Q: The target is a putative deoxycytidylate deaminase: MAWDDLSNRWQEYFIKELHLIASMSKDVDTKVGAIIIDTKEKVVVAKGYNDLPRGVFHKVERNSRPMKYKFTVHAEQNALYNALYSGTKVKGLSMLCTLFSCSTCCGGVIQSGIQEFICPTPDWEYPSLKDDFPVTKAMYSESGVRILHDERLVYEGR
The starting minibinder is: SLREEVLDIAKKSDDAYEELYNLVDQMSDDELEELKEELKKAIRKAKTPRKKNIYLHLFMLAEFALEDGNYSEDDFEVFFMVIYG

In silico complex, binder last:
Amino acid sequence: MAWDDLSNRWQEYFIKELHLIASMSKDVDTKVGAIIIDTKEKVVVAKGYNDLPRGVFHKVERNSRPMKYKFTVHAEQNALYNALYSGTKVKGLSMLCTLFSCSTCCGGVIQSGIQEFICPTPDWEYPSLKDDFPVTKAMYSESGVRILHDERLVYEGR
Amino acid sequence: SLREEVLDIAKKSDDAYEELYNLVDQMSDDELEELKEELKKAIRKAKTPRKKNIYLHLFMLAEFALEDGNYSEDDFEVFFMVIYG
Repeated sequence: MAWDDLSNRWQEYFIKELHLIASMSKDVDTKVGAIIIDTKEKVVVAKGYNDLPRGVFHKVERNSRPMKYKFTVHAEQNALYNALYSGTKVKGLSMLCTLFSCSTCCGGVIQSGIQEFICPTPDWEYPSLKDDFPVTKAMYSESGVRILHDERLVYEGR
Repeated sequence: SLREEVLDIAKKSDDAYEELYNLVDQMSDDELEELKEELKKAIRKAKTPRKKNIYLHLFMLAEFALEDGNYSEDDFEVFFMVIYG
């Protein structure tokens, strides 16, 4: 069963849970959430938001520019690592994320065996990422990970 | 009660499937609030990440049925336990 085979009511439920996960982020600029779902069993099996690693002390300067780029693990990576941490299988499952992935996170999604990735359409011309997006697109295309764009996944919380 | 039935099924099953969703959807607002509090207690007691995740899934179904978006600090503590616990 694929994401687009789910009823609208189930899709809305999973999006609500995704937004809750994003809301837990302490990033002052961009809160990102990711969940891994089993669309057949209709459950969330793993979750992550952009955050400092377990046990690393939170301080305001670590959740904001410029130091956040050194301290923070991305939402997609955290969802995958939390699945690993709990011993949860993710091969063949679906990931929802509030943003389109960077090339590094894309590699993780592919290597974990995720079959489809649901995300908003990125701003393809966003200055800091425009050179990275073609790399990500190429890797998803060649690996066969199915990409679905759904604008309801955008998280507007600050 | 529907609340007792939902909790019993969730305790005995590793699946948070559509049957549980339909039962939760039939509950009154008062029953849903009580269910949420019992699910937080269940999350704190659960021995496995999978069981914690099932209980949170039901908590979120109750929140979805209530159409409430407001979470307490105690709620966030429980969410944190599920994600990292």

A: All structures and binding effects here are computed estimates, untested by experiment.

Q: The first round makes the binder substitutions p.Met60Tyr in helix 4 and p.Ile83Glu in helix 5. Met60 rests on target Tyr13, Glu17 and Leu20, and Ile83 on target Ile21, Met24, Lys47 and Tyr49. What happens?

A: The pair is predicted to diminish binding greatly, so the starting design remains the template, the best so far. No reliable bound arrangement emerges. Tyrosine may be too bulky, or glutamate too polar for a largely hydrophobic patch.

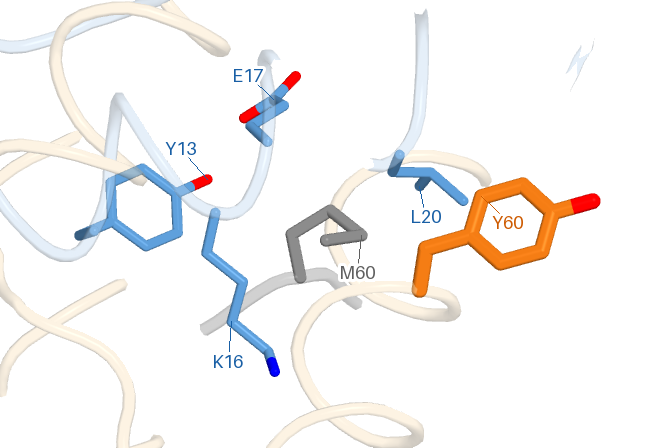
The p.Met60Tyr variant is overlaid on the template's pose, with the old side chain gray, the new one orange, and target Tyr13, Lys16, Glu17 and Leu20 blue. Throughout, dashed lines are the polar contacts of just the one model drawn; the text goes by what most predictions agree on, which may be fewer bonds.

Q: What about p.Tyr21Phe and p.Asp25Glu in helix 2? Tyr21 lies against target Arg9 and Trp10 and hydrogen-bonds to Arg9, with which binder Asp25 forms a salt bridge.

A: Predicted binding is about the same, and the template stays. Phe21 keeps the packing and Glu25 the salt bridge, suggesting that the tyrosine hydroxyl is dispensable.

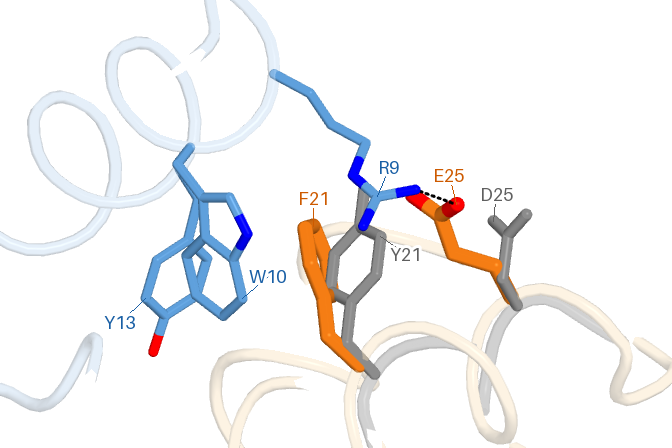
Substitutions p.Tyr21Phe and p.Asp25Glu appear with target Arg9, Trp10 and Tyr13.

Q: In helix 4, Leu56 touches target Lys47, and Leu61 target Tyr13. How do p.Leu56Glu and p.Leu61Tyr fare?

A: They are expected to hurt badly and are dropped. The binder's placement becomes uncertain. Glutamate could in principle pair with the lysine, but lost leucine packing or crowding by the new ring may outweigh that.

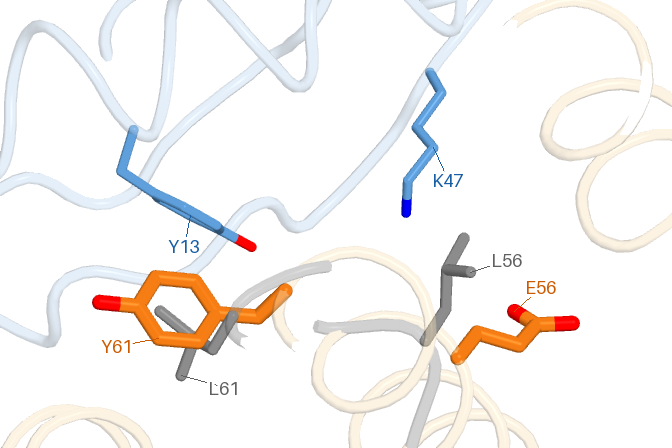
Substitutions p.Leu61Tyr and p.Leu56Glu are overlaid on the template's pose beside target Tyr13 and Lys47.

Q: Next come p.Phe64Leu in helix 4 and p.Val82Asn in helix 5. Phe64 sits against target Glu12, Tyr13 and Lys16, while Val82 grazes target Lys47. What follows?

A: This round is predicted to diminish binding sharply, leaving the template unchanged. With no dependable model of the complex, the cause is unclear. Leucine may cover too little surface, or asparagine may destabilize its helix.

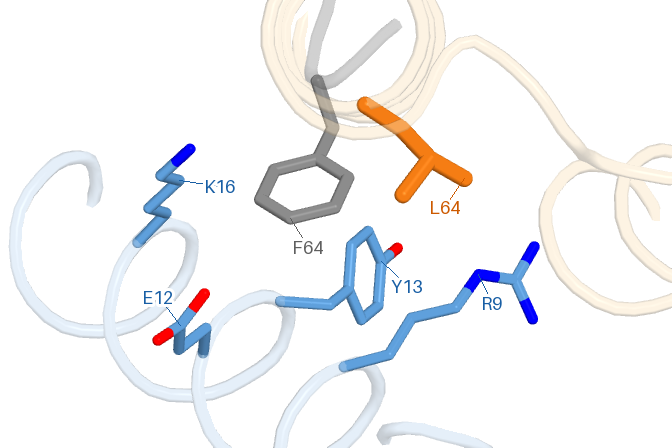
Substitution p.Phe64Leu is shown with target Arg9, Glu12, Tyr13 and Lys16.

Q: And p.Tyr21Asn with p.Ala65Val? Tyr21 contacts target Arg9 and Trp10, while Ala65 in helix 4 has no consistent partner.

A: Together they are predicted to boost binding greatly, and the variant becomes the template. Asn21 touches target Trp10 and hydrogen-bonds to the backbone of target Glu41, while Val65 brushes target Arg9. Binder Tyr17, His57 and Leu61 gain packing, although binder Glu18 loses its salt bridge to target Lys42. The smaller residue at 21 may let the binder settle differently, but neither substitution can be credited alone.

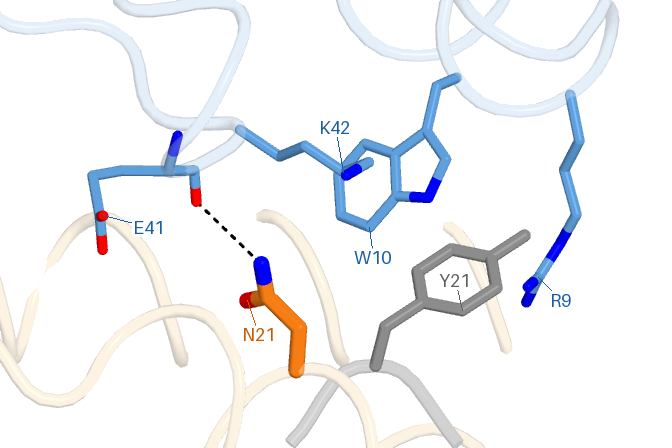
Target Arg9, Trp10, Glu41 and Lys42 are drawn around p.Tyr21Asn.

Q: In the binder's loops, Gly69 skims target Lys16 and Gly85 makes no lasting contact. What do p.Gly69Asn and p.Gly85Met do?

A: They are expected to help, and both join the template. Asn69 hydrogen-bonds to target Lys16, and Met85 lightly touches target Arg54 and Tyr85. Binder Asn53 and His57 regain hydrogen bonds to target Lys47 and Tyr13, respectively, while binder Asn21 loses its own. The new loop bond is one plausible contributor.

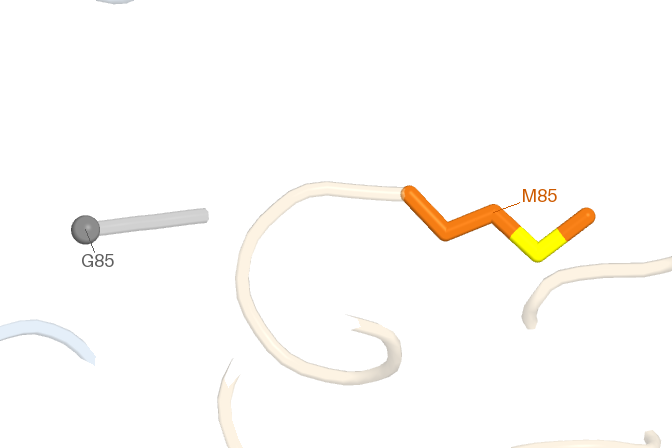
Substitution p.Gly85Met is shown with the old binder overlaid on the new pose and no target residue near enough to draw.

Q: Asp25 pairs with target Arg9, and Phe80 in helix 5 grazes target Met24 and Tyr49. What comes of p.Asp25His with p.Phe80Asp?

A: The combination is expected to hurt severely and is set aside. No trustworthy complex results. Histidine lacks the negative charge that suits arginine, and aspartate brings charge near a hydrophobic surface, so either could be responsible.

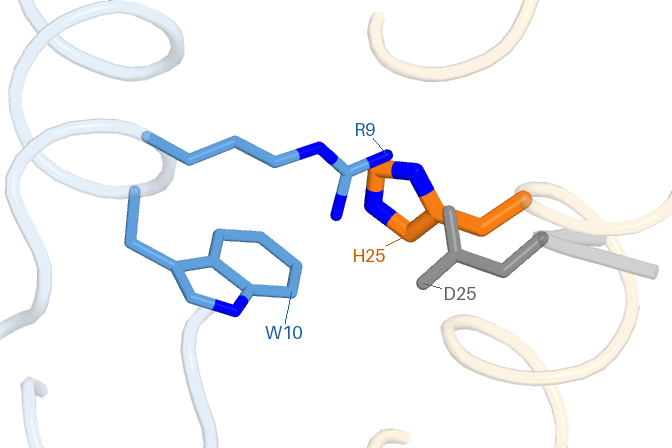
Substitution p.Asp25His is overlaid on the template's pose near target Arg9 and Trp10.

Q: How about p.Asn21Arg and p.Phe79Asn? Asn21 touches target Trp10, and Phe79 in helix 5 covers target Leu20 and Met24.

A: The template stays, because these are predicted to diminish binding greatly. The binder cannot be placed reliably. Arginine may crowd its site, while asparagine probably makes a poor partner for leucine and methionine.

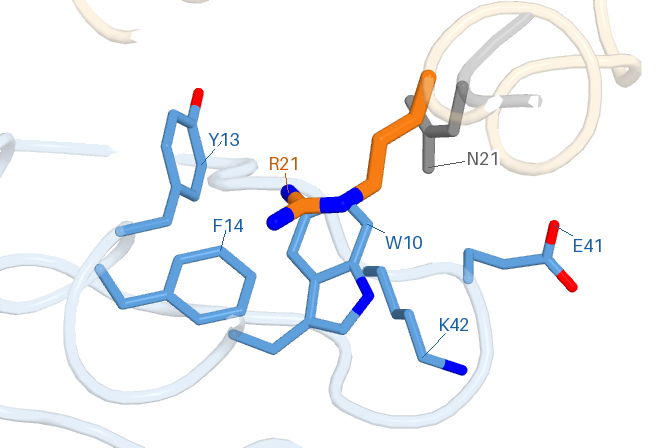
Substitution p.Asn21Arg is overlaid on the template's pose with target Trp10, Tyr13, Phe14, Glu41 and Lys42.

Q: What does p.Phe79Leu do alone, at that same contact with target Leu20 and Met24?

A: It is predicted to boost binding and is carried forward. Leu79 keeps both contacts and adds target Ile21 and Lys47. A branched hydrophobic side chain seems to fit this patch better than a flat ring.

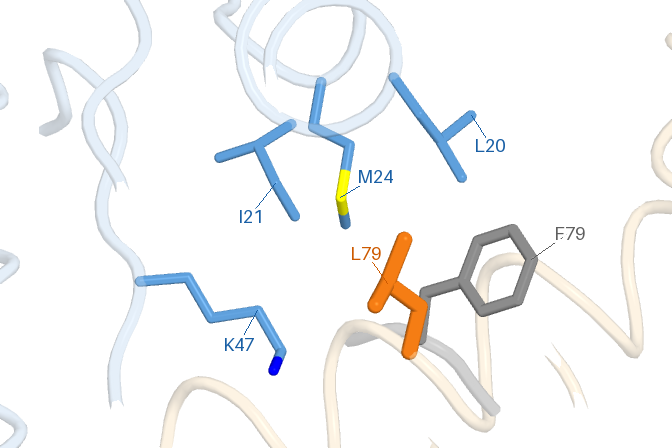
Substitution p.Phe79Leu appears among target Leu20, Ile21, Met24 and Lys47.

Q: In helix 5, Ile83 meets target Ile21, Met24, Lys47 and Tyr49. Its neighbor Tyr84 lies against target Tyr49, Arg54 and Asn82 and hydrogen-bonds to target Asp51. What about p.Ile83Gly with p.Tyr84Asn?

A: They are expected to hurt greatly, and neither is kept. Gly83 only grazes target Lys47 and Asn82, and binder Leu79 loses much of its packing. Binder Asn84 hydrogen-bonds to target Asn82 and the Arg54 backbone, which apparently cannot replace the surface that the larger side chains bury.

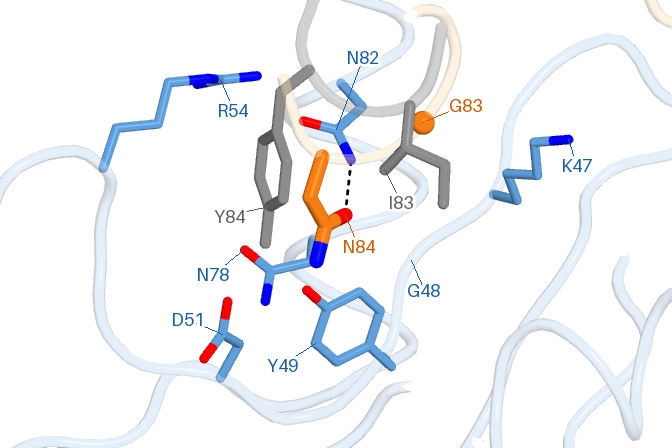
Substitutions p.Tyr84Asn and p.Ile83Gly are shown with target residues including Lys47, Tyr49, Asp51, Arg54 and Asn82.

Q: Tyr17 in helix 2 rests on target Glu41 and Val43, and Asn69 bonds to target Lys16. How do p.Tyr17Leu and p.Asn69Leu compare?

A: They are predicted to diminish binding, so the template holds. Leu17 retains both partners, but Leu69 merely brushes the lysine, and binder Ile83 loses some packing. The missing hydrogen bond may matter, though the smaller side chain at 17 could too.

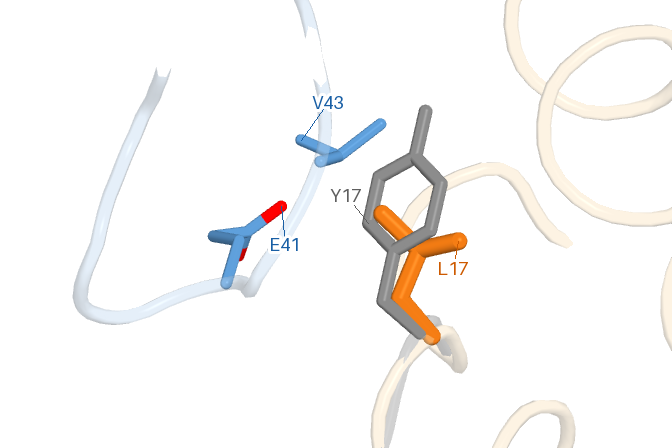
Target Glu41 and Val43 are drawn beside p.Tyr17Leu.

Q: What of p.His57Arg and p.Phe80Gln? His57 in helix 4 now sits on target Val43, and Phe80 on target Met24.

A: This pair is expected to hurt substantially and is dropped. Both contacts persist, and Arg57 adds hydrogen bonds involving target Tyr13 and Lys42. However, binder Pro49, Asn53 and Leu61 lose contacts with target Ser86, Val44 and Trp10, respectively. The long arginine may displace helix 4, or glutamine may suit methionine poorly.

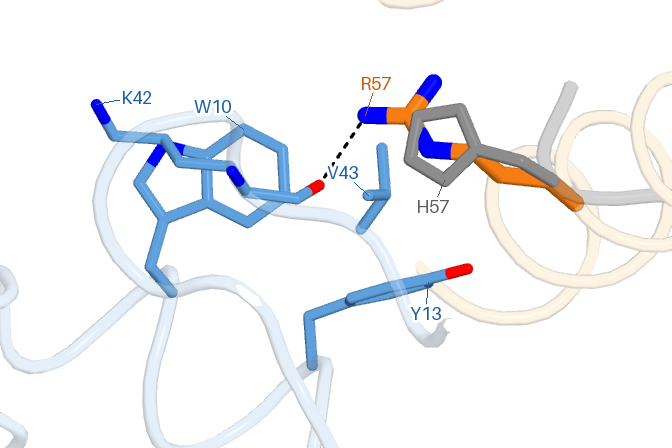
Substitution p.His57Arg appears with target Trp10, Tyr13, Lys42 and Val43.

Q: Another round combines p.Asn69Asp, at the bond to target Lys16, with p.Tyr84His, at the contact with target Tyr49, Asp51, Arg54 and Asn82. What is the result?

A: It is predicted to diminish binding and is not adopted. Asp69 forms a salt bridge with the lysine, but His84 scarcely reaches target Arg54, and binder Leu79 and Ile83 lose some packing. Loosening helix 5 plausibly costs more than the charge pair returns.

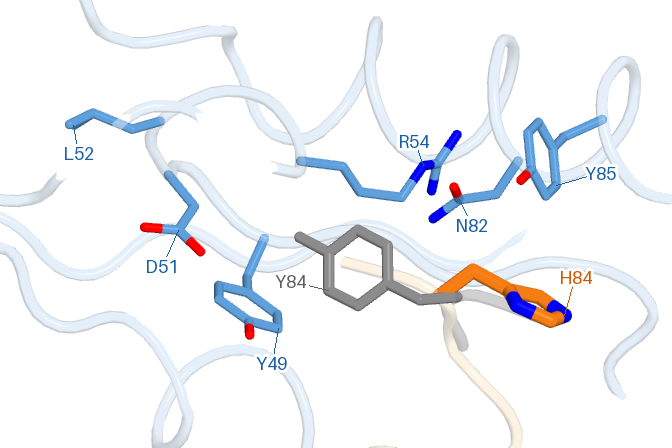
Substitution p.Tyr84His is shown with target Tyr49, Asp51, Leu52, Arg54, Asn82 and Tyr85.

Q: Phe76 in helix 5 lies over target Leu20 and Met24. What happens with p.Phe76Ser?

A: On its own it is expected to hurt greatly, so phenylalanine stays. Ser76 makes no stable contact, binder Leu79 loses target Ile21 and Met24, and binder Asn69 loses its hydrogen bond. The ring probably both covers hydrophobic surface and holds its neighbors in place.

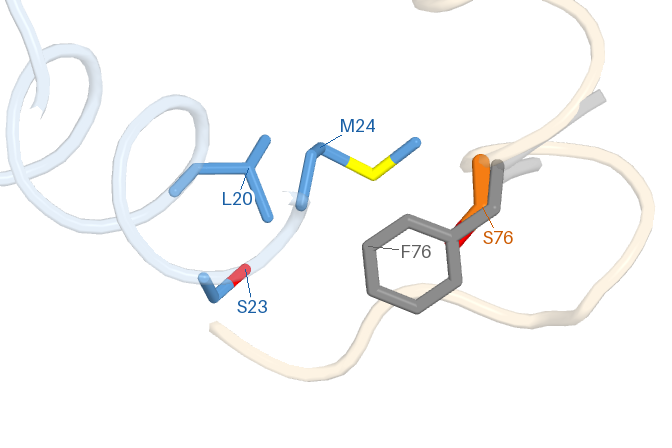
Target Leu20, Ser23 and Met24 are drawn near p.Phe76Ser.

Q: And p.Tyr17Leu with p.Tyr84Asp? Tyr17 meets target Glu41 and Val43, and Tyr84 meets target Tyr49, Asp51, Arg54 and Asn82.

A: These are predicted to diminish binding sharply, and the template is retained. Leu17 again keeps its partners. Asp84 hydrogen-bonds to target Tyr49 but lacks the ring's packing, and binder Phe76 and Leu79 also lose contacts. Lost aromatic surface is a likely factor, perhaps along with repulsion from target Asp51.

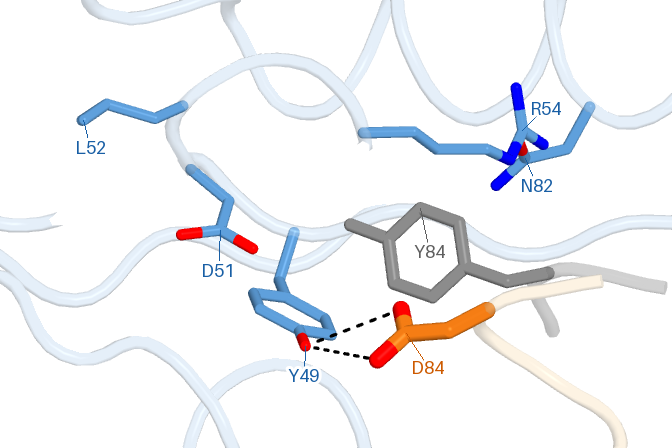
Substitution p.Tyr84Asp appears with target Tyr49, Asp51, Leu52, Arg54 and Asn82.

Q: What does p.Asp25Glu do by itself, at the salt bridge with target Arg9?

A: Expected binding is essentially unchanged, and the template keeps aspartate. Glu25 makes the same bridge, suggesting that the flexible arginine accommodates either length of acid.

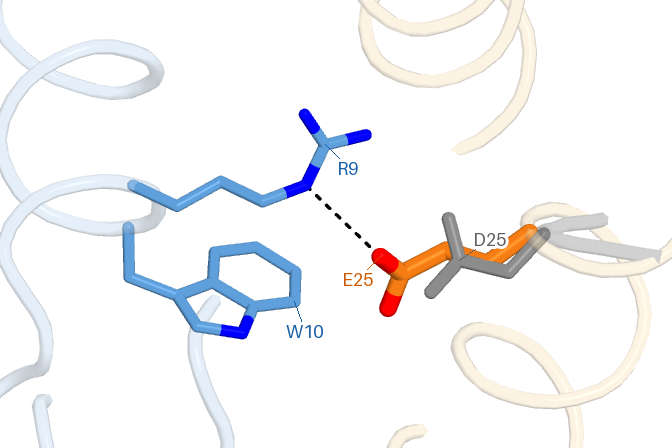
Substitution p.Asp25Glu is shown beside target Arg9 and Trp10.

Q: Which design ranks best overall?

A: The one carrying p.Tyr21Asn, p.Ala65Val, p.Gly69Asn, p.Phe79Leu and p.Gly85Met, which together are predicted to boost binding greatly over the start. Its sequence is: SLREEVLDIAKKSDDAYEELNNLVDQMSDDELEELKEELKKAIRKAKTPRKKNIYLHLFMLAEFVLEDNNYSEDDFEVLFMVIYM

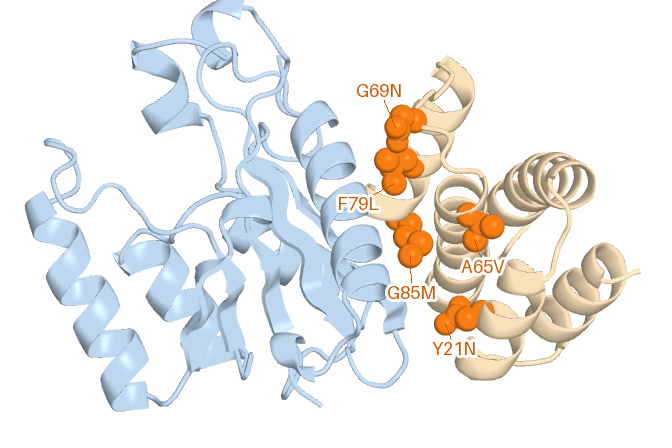
The whole complex shows the target in pale blue and the binder in pale orange, with side chains that differ from the start as orange spheres.

Q: What does this target want from a binder?

A: The predictions favor hydrophobic cover over target Leu20, Ile21 and Met24. The clearest evidence supports phenylalanine over serine at binder position 76 and leucine over phenylalanine at 79. Paired substitutions also suggest keeping binder Phe80 and Ile83, along with Tyr84, which combines aromatic packing with a hydrogen bond to target Asp51. In helix 4, the favored design keeps Met60, Leu61 and Phe64 around target Tyr13, and His57 on target Val43.

Around that core, the predictions favor binder Tyr17 against target Glu41 and Val43, a compact asparagine at 21 beside target Trp10, either acid at 25 facing target Arg9, and asparagine at 69 for target Lys16, though most of these preferences rest on paired changes. They argue against enlarging the contact residues of helix 4 and against small, polar or charged replacements on the hydrophobic face of helix 5, even when these add hydrogen bonds.